Our target is a bacterial dienelactone hydrolase family protein.

Here is its sequence: MAKTQCPMPNSALPNSQFGFCLGGKMAYLMAARSDADCNVSYYGVTIENNLDESDNIQKPLLMHIAEQDQFVSPEVQEQIKNALSSNPAIAIHSYPGVNHAFARIGGEPYVADAAELANNRTIEFFQAYL

And here is the minibinder we start from: QSLNDLKLEPDKTYTLDGYTLSVERIELDGGIFYQVTYTKPNGEPKMNFIMDSLEDLYYTLDDLFDRLKKIR

Co-folded model of the target and the binder:
Amino acid sequence: MAKTQCPMPNSALPNSQFGFCLGGKMAYLMAARSDADCNVSYYGVTIENNLDESDNIQKPLLMHIAEQDQFVSPEVQEQIKNALSSNPAIAIHSYPGVNHAFARIGGEPYVADAAELANNRTIEFFQAYL
Amino acid sequence: QSLNDLKLEPDKTYTLDGYTLSVERIELDGGIFYQVTYTKPNGEPKMNFIMDSLEDLYYTLDDLFDRLKKIR
Repeated sequence: MAKTQCPMPNSALPNSQFGFCLGGKMAYLMAARSDADCNVSYYGVTIENNLDESDNIQKPLLMHIAEQDQFVSPEVQEQIKNALSSNPAIAIHSYPGVNHAFARIGGEPYVADAAELANNRTIEFFQAYL
Repeated sequence: QSLNDLKLEPDKTYTLDGYTLSVERIELDGGIFYQVTYTKPNGEPKMNFIMDSLEDLYYTLDDLFDRLKKIR
């Protein structure tokens, strides 16, 4: 039953992981597969394909979800929240009215209020756990 | 010096404000990603950023990096 998990590259194991878009999925996977002290996921895509790993997450994980994410349907967002809401290591924040990449300064989807709120939450999260 | 002042390339290491920044191209789950590890001069803490474009690093993380450097 064990699947061989490909570890992250060998340079040095990180204390924490940020991820945006597909990197947001990798932050989730890092939380499930590694000993990183804490991890942050911004608008991760395809996380729903790996919700069966959620019980492996024991270190803090902060997730920022864009409610109007063009790559992640509302039904998939609900699936993710329902699967993860019972895990006390995981904190999820949803941002109304914003699309994928809302925190990318200079990008078309950028929304300053939501980006600043997400980034402030990320800083407070790292202050607590790094 | 800011992150925008660096010309980031895969498999290279840089110094930014006394911190070590290393860039590595990685393949995971069939996708190609760029892992950027940001490390204090003493080697701790290490922060890892994974994204599918190095350009996102310039536009998304520059301000966040400045704030993260002040933690600890």

Every structure and binding outcome we discuss is a computational estimate, and none has been measured.

We begin with Q35Y, in the binder's third strand, which is predicted to hinder binding. The glutamine only grazes the target's P9, and with tyrosine there is no reliable model of the complex. A rigid ring may be hard to accommodate here, but we have no new contacts to check. The starting design remains the incumbent, our best so far.

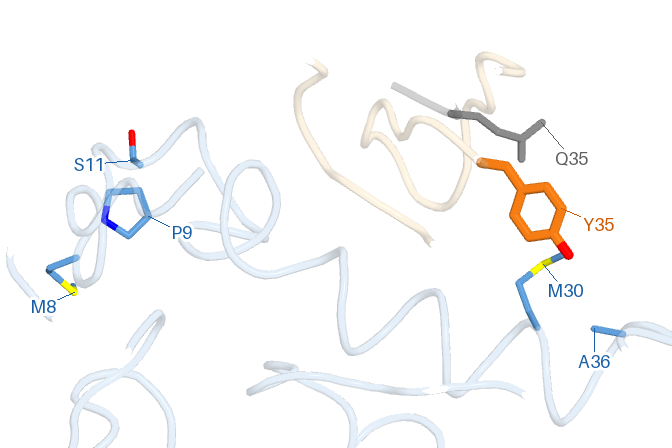
Q35Y near target M8, P9 and S11, with the old side chain gray, the new one orange and target residues blue. Here and below, any dashes link polar atoms that lie close in one sampled model; a bond that most other predictions lack is treated as absent in the text.

Mutant L28Q, in the second strand, is classed as lowering predicted affinity. The leucine lies against the target's M26, while the glutamine mutant finds no dependable pose. A polar amide is plausibly a poor partner for methionine, and we keep leucine.

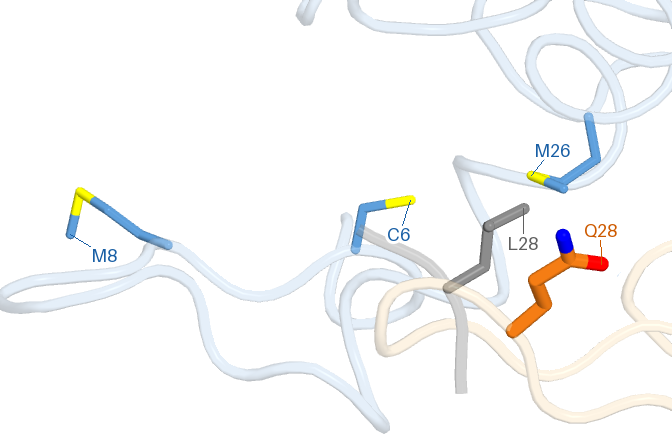
L28Q beside target C6, M8 and M26.

Now take L28F with I71M. From what the model says, the pair likely diminishes binding. The original leucine meets target M26, and the isoleucine, near the binder's C-terminus, meets target F126 and Q127. Both replacements are hydrophobic, yet the pose becomes uncertain. We cannot tell which is responsible, and neither is kept.

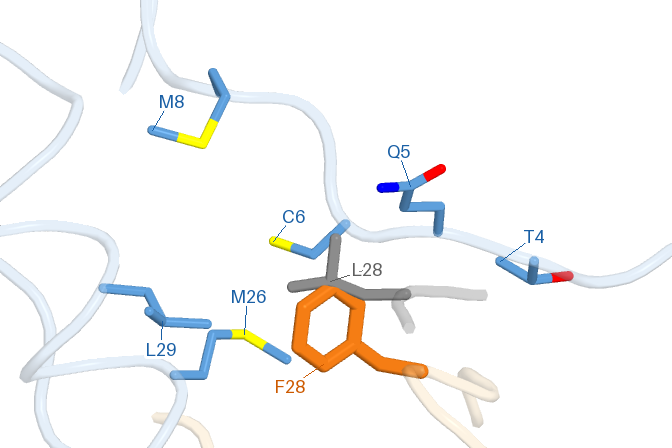
L28F with target C6, M8, M26 and L29.

The loop mutant D52E behaves in the model as a binder equivalent to the incumbent. Aspartate hardly reaches the target's C21 and L22, whereas the longer glutamate rests on both. The extra contact brings no clear benefit, so the incumbent stands.

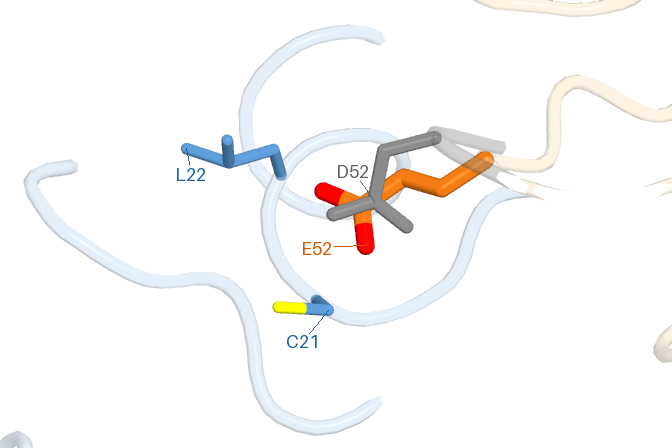
D52E next to target C21 and L22.

For this binder, Y19F, L28F and F33L together are predicted to help binding. Position 19 makes no lasting target contact with either residue. At 28, leucine meets only target M26, but phenylalanine covers L22, K25, M26 and L29. At 33, in the neighboring strand, leucine retains target L22 and M26 and adds G23. The binder's D29 also gains a salt bridge to target K25.

Notice that the ring and the leucine have traded places. Perhaps F28 needs the room a smaller residue 33 leaves, which would fit its earlier showing beside F33, though no mutation is isolated here. All three go into the new incumbent.

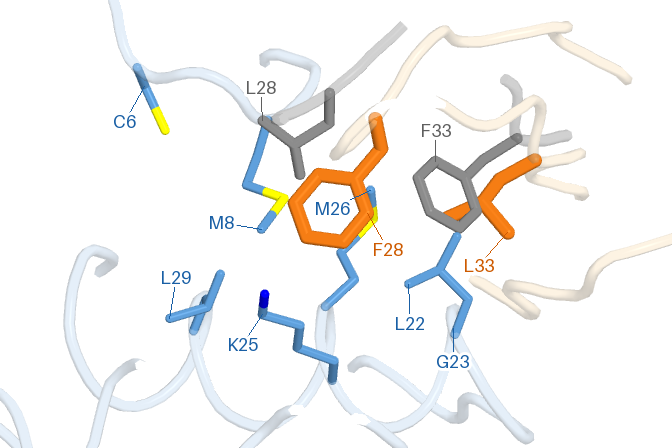
L28F and F33L with target L22, G23, K25, M26 and L29.

The mutant carrying I50T and R67Q is expected to preserve affinity. In the fourth strand, threonine keeps isoleucine's backbone hydrogen bonds to target F18 and F20 and its packing on G23 and M26. It hydrogen-bonds to target Q17, while the binder's N48 stops doing so. In the helix, glutamine still touches target I123 but lacks arginine's bond to N120. The preserved strand pairing may explain the tolerance, and we carry neither mutation forward.

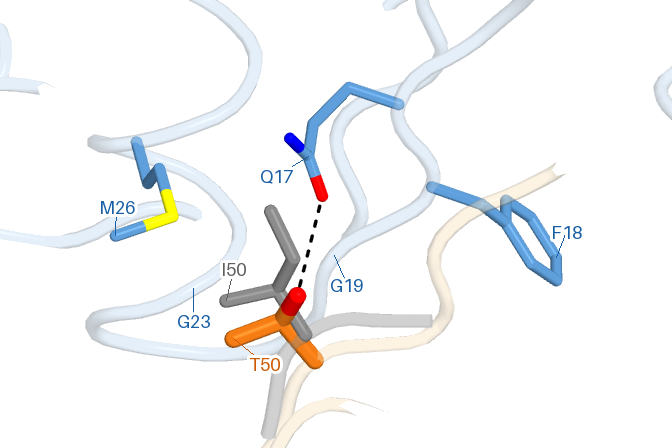
I50T with target Q17, F18, G19, G23 and M26.

According to the model, P45V likely has no effect on this incumbent's binding. The proline, in the loop before the fourth strand, skims target P14 and N15, and valine merely skims N15. Little changes locally, and proline stays.

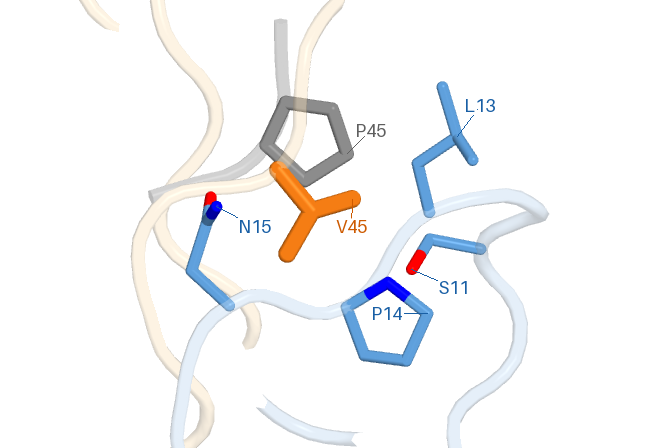
P45V near target L13, P14 and N15.

Mutant Q35R comes out in the predictions as the incumbent's equal. Glutamine brushes target P9 and Q17, and arginine brushes only Q17. This marginal position seems to accept a flexible, polar side chain without profiting from it, so we leave it alone.

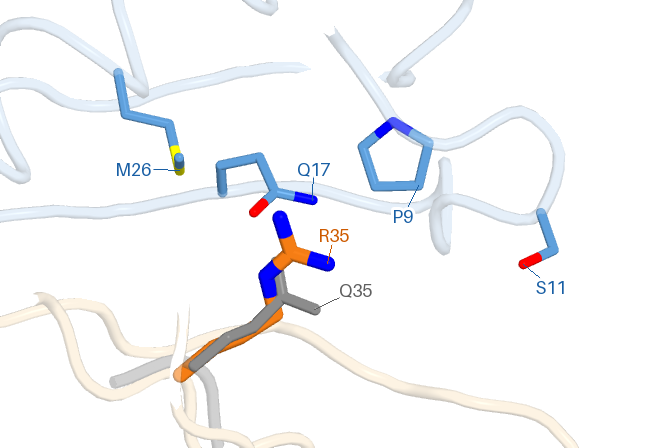
Q35R near target P9, S11, Q17 and M26.

Together, G31Q and E55R are computed to be binding-neutral. Glutamine, in the third strand, leans on target L22, which glycine scarcely reaches. In the helix, arginine gives up glutamate's faint contact with target R104, and elsewhere binder L33 loses target M26. Gains and losses may cancel, and the incumbent is unchanged.

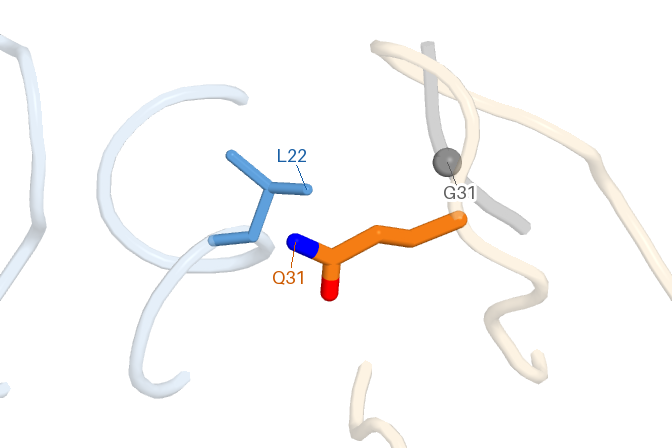
G31Q beside target L22.

The combination of L57M and I71M is predicted to enhance affinity. Leucine 57, in the helix, has no stable target contact, but methionine reaches both F20 and R104 of the target. Its long, flexible chain suits an aromatic ring and the aliphatic stem of an arginine. At 71, methionine keeps target I123, F126 and Q127 but drops L130.

Nearby, binder T60 trades packing on target F20 for a hydrogen bond to the backbone of I105, and binder D56 loses its salt bridge to R104. The contacts point toward M57, but cannot prove its share. Both methionines join the incumbent.

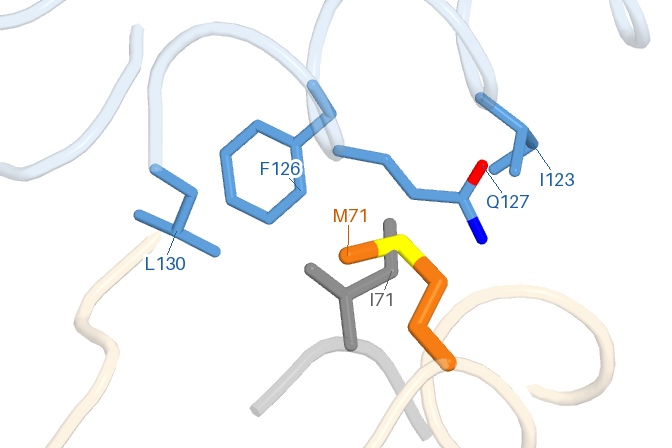
I71M with target I123, F126, Q127 and L130.

By the model's account, E27G likely weakens binding. Neither residue at this second-strand position holds on to the target, though binder L33 loses target G23. Glycine favors strands poorly, so it may loosen the support for neighboring F28. We retain glutamate.

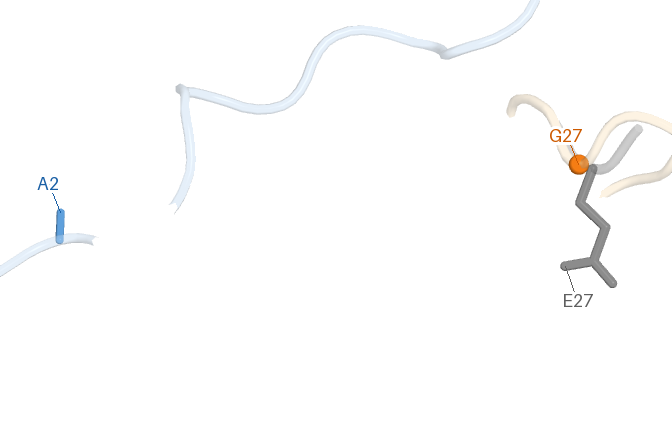
E27G with target A2.

The mutant with E27Y, D29Y and R67K behaves as a compromised binder in the model. Position 27 still makes no steady contact. Tyrosine 29 lies against target K25 but cannot form aspartate's salt bridge. Lysine 67 keeps target I123 while losing arginine's salt bridge to E116 and hydrogen bond to N120. Binder L33 also loses target G23 and M26. The missing charge pairs are a reasonable suspect, and we discard all three mutations.

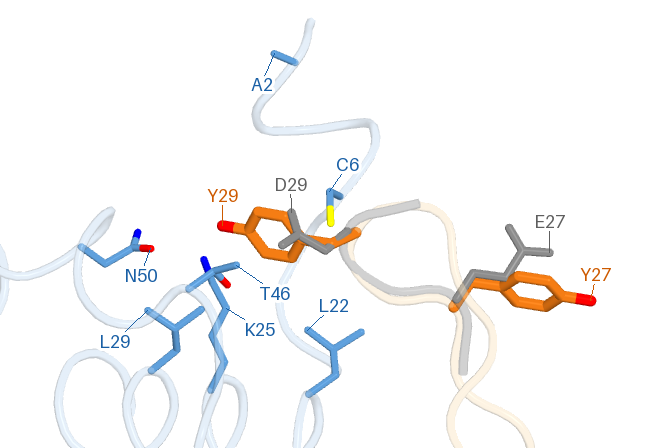
D29Y and E27Y with target residues including L22, K25 and L29.

Applied together, F28L, M47A and T60S are predicted to hinder binding severely. Leucine 28 touches the same four target residues as phenylalanine, though with a smaller surface. Position 47, in the fourth strand, is only marginally in contact either way. Serine 60 lacks threonine's bond to the backbone of target I105, while binder K46 and M57 lose target N15 and F20, respectively. Shrinking three side chains may loosen the fit in several places, so the incumbent holds.

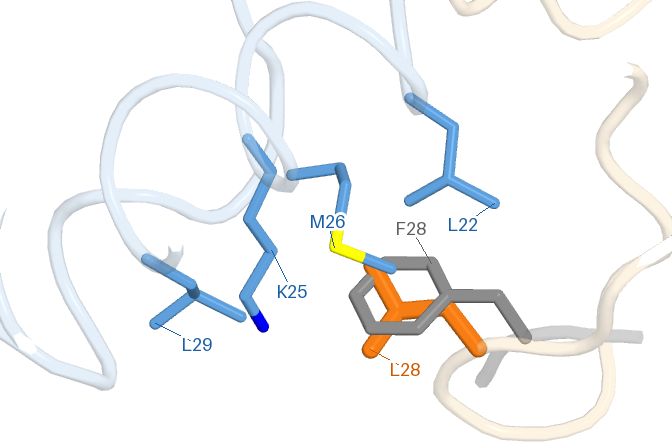
F28L with target L22, K25, M26 and L29.

We return to P45V, now with both methionines present, and it is classed as raising predicted affinity. Here proline rests on target N15. Valine instead packs on target P14 and makes a backbone hydrogen bond with N15, while binder K46 gives up its bonds to that residue. Unlike proline, valine has a backbone NH and favors extended conformations, which may help it pair with the target's loop. Since the same mutation looked neutral earlier, its value evidently depends on context. This mutant becomes the incumbent.

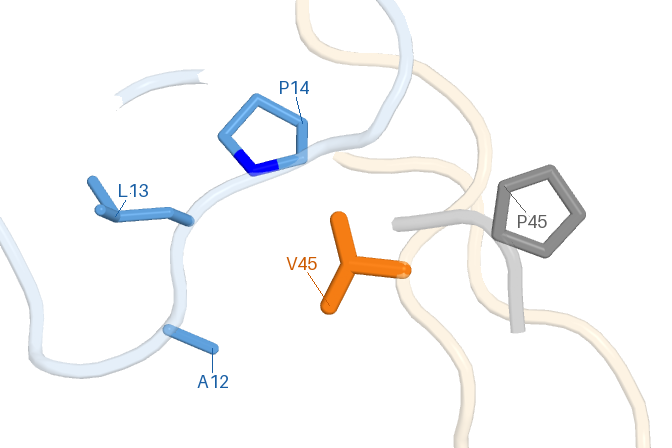
P45V near target A12, L13 and P14, with the old binder laid onto the new pose.

From the modelling, L68F likely diminishes binding. Both side chains at this helix position meet target F18, I123 and F126, while binder N48 shifts a hydrogen bond from target Q17 to the backbone of S16. The contacts do not settle the cause, although a ring may crowd a site already lined by two phenylalanines. Leucine stays.

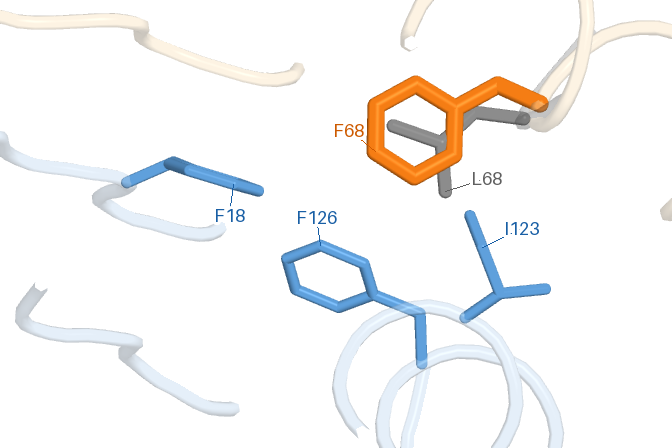
L68F among target F18, I123 and F126.

With E24D, D52A and D63E, the mutant is modelled as a badly compromised binder. Position 24, in the second strand, stays out of steady contact, and alanine 52 loses a slight touch on target C21. In the helix, aspartate 63 lies on target I105, whereas glutamate hydrogen-bonds to N119 instead. Binder M57 loses target F20 and R104, and binder T60 loses its bond to I105. The helix may have slipped from that loop, and we keep none of these mutations.

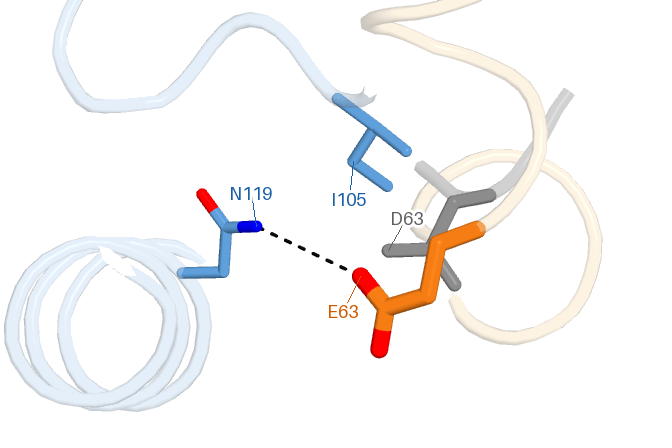
D63E with target I105 and N119.

For this binder, D56Y is expected to hinder binding greatly. Tyrosine packs on target R104 just as aspartate does, but the adjacent binder M57 loses both F20 and R104. The bulky ring may displace the methionine, and it also removes a negative charge near the target's arginine. Aspartate remains.

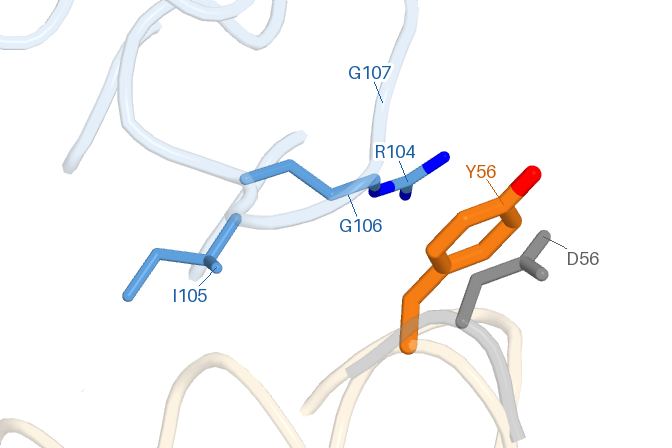
D56Y with target R104, I105, G106 and G107.

Mutant F49Y, in the fourth strand, is predicted to lower affinity sharply. Either ring packs on target F18, yet binder M57 again loses F20 and R104, and binder T60 loses its bond to I105. One possible reading is that the added hydroxyl is unwelcome in nonpolar surroundings and shifts the helix. We keep phenylalanine.

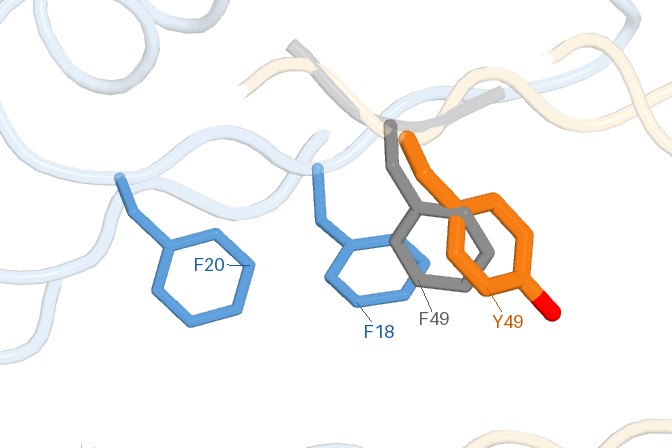
F49Y with target F18 and F20.

The best design overall therefore carries Y19F, L28F, F33L, P45V, L57M and I71M. It has a confidently modelled interface and is predicted to bind far better than the starting design.

Its sequence is: QSLNDLKLEPDKTYTLDGFTLSVERIEFDGGILYQVTYTKPNGEVKMNFIMDSLEDMYYTLDDLFDRLKKMR

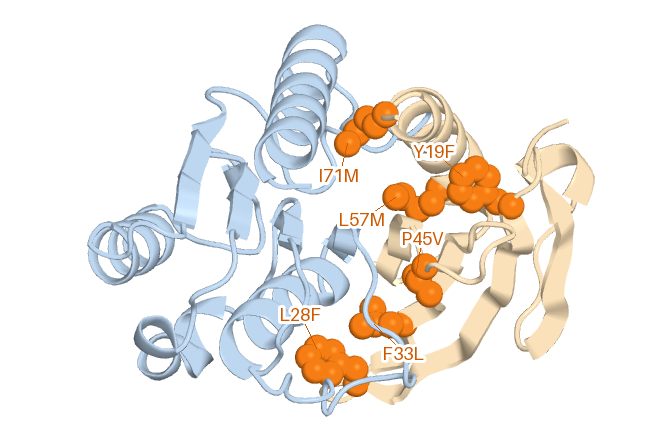
The final complex, with the target pale blue, the binder pale orange and side chains that differ from the start as orange spheres.

So what does this target want? The predictions favor a binder strand that pairs with the target's backbone from N15 to F20, using V45, K46, N48 and I50, with F49 against target F18. On the target's L22 to L29 helix, they favor a ring at binder position 28 together with leucine at 33, and an acid at 29 facing K25.

Along the binder's helix, they favor M57 reaching target F20 and R104, T60 bonding to the I105 backbone, and aspartates at 56 and 63. Further on, leucines 64 and 68 cover target F18, R67 meets target E116 and N120, and M71 lies on target F126.

They disfavor glutamine at binder position 28, glycine at 27, tyrosine at 35, 49 or 56, and phenylalanine at 68. Above all, they favor keeping the binder's helix seated, since every large predicted loss coincides with binder M57 leaving target F20.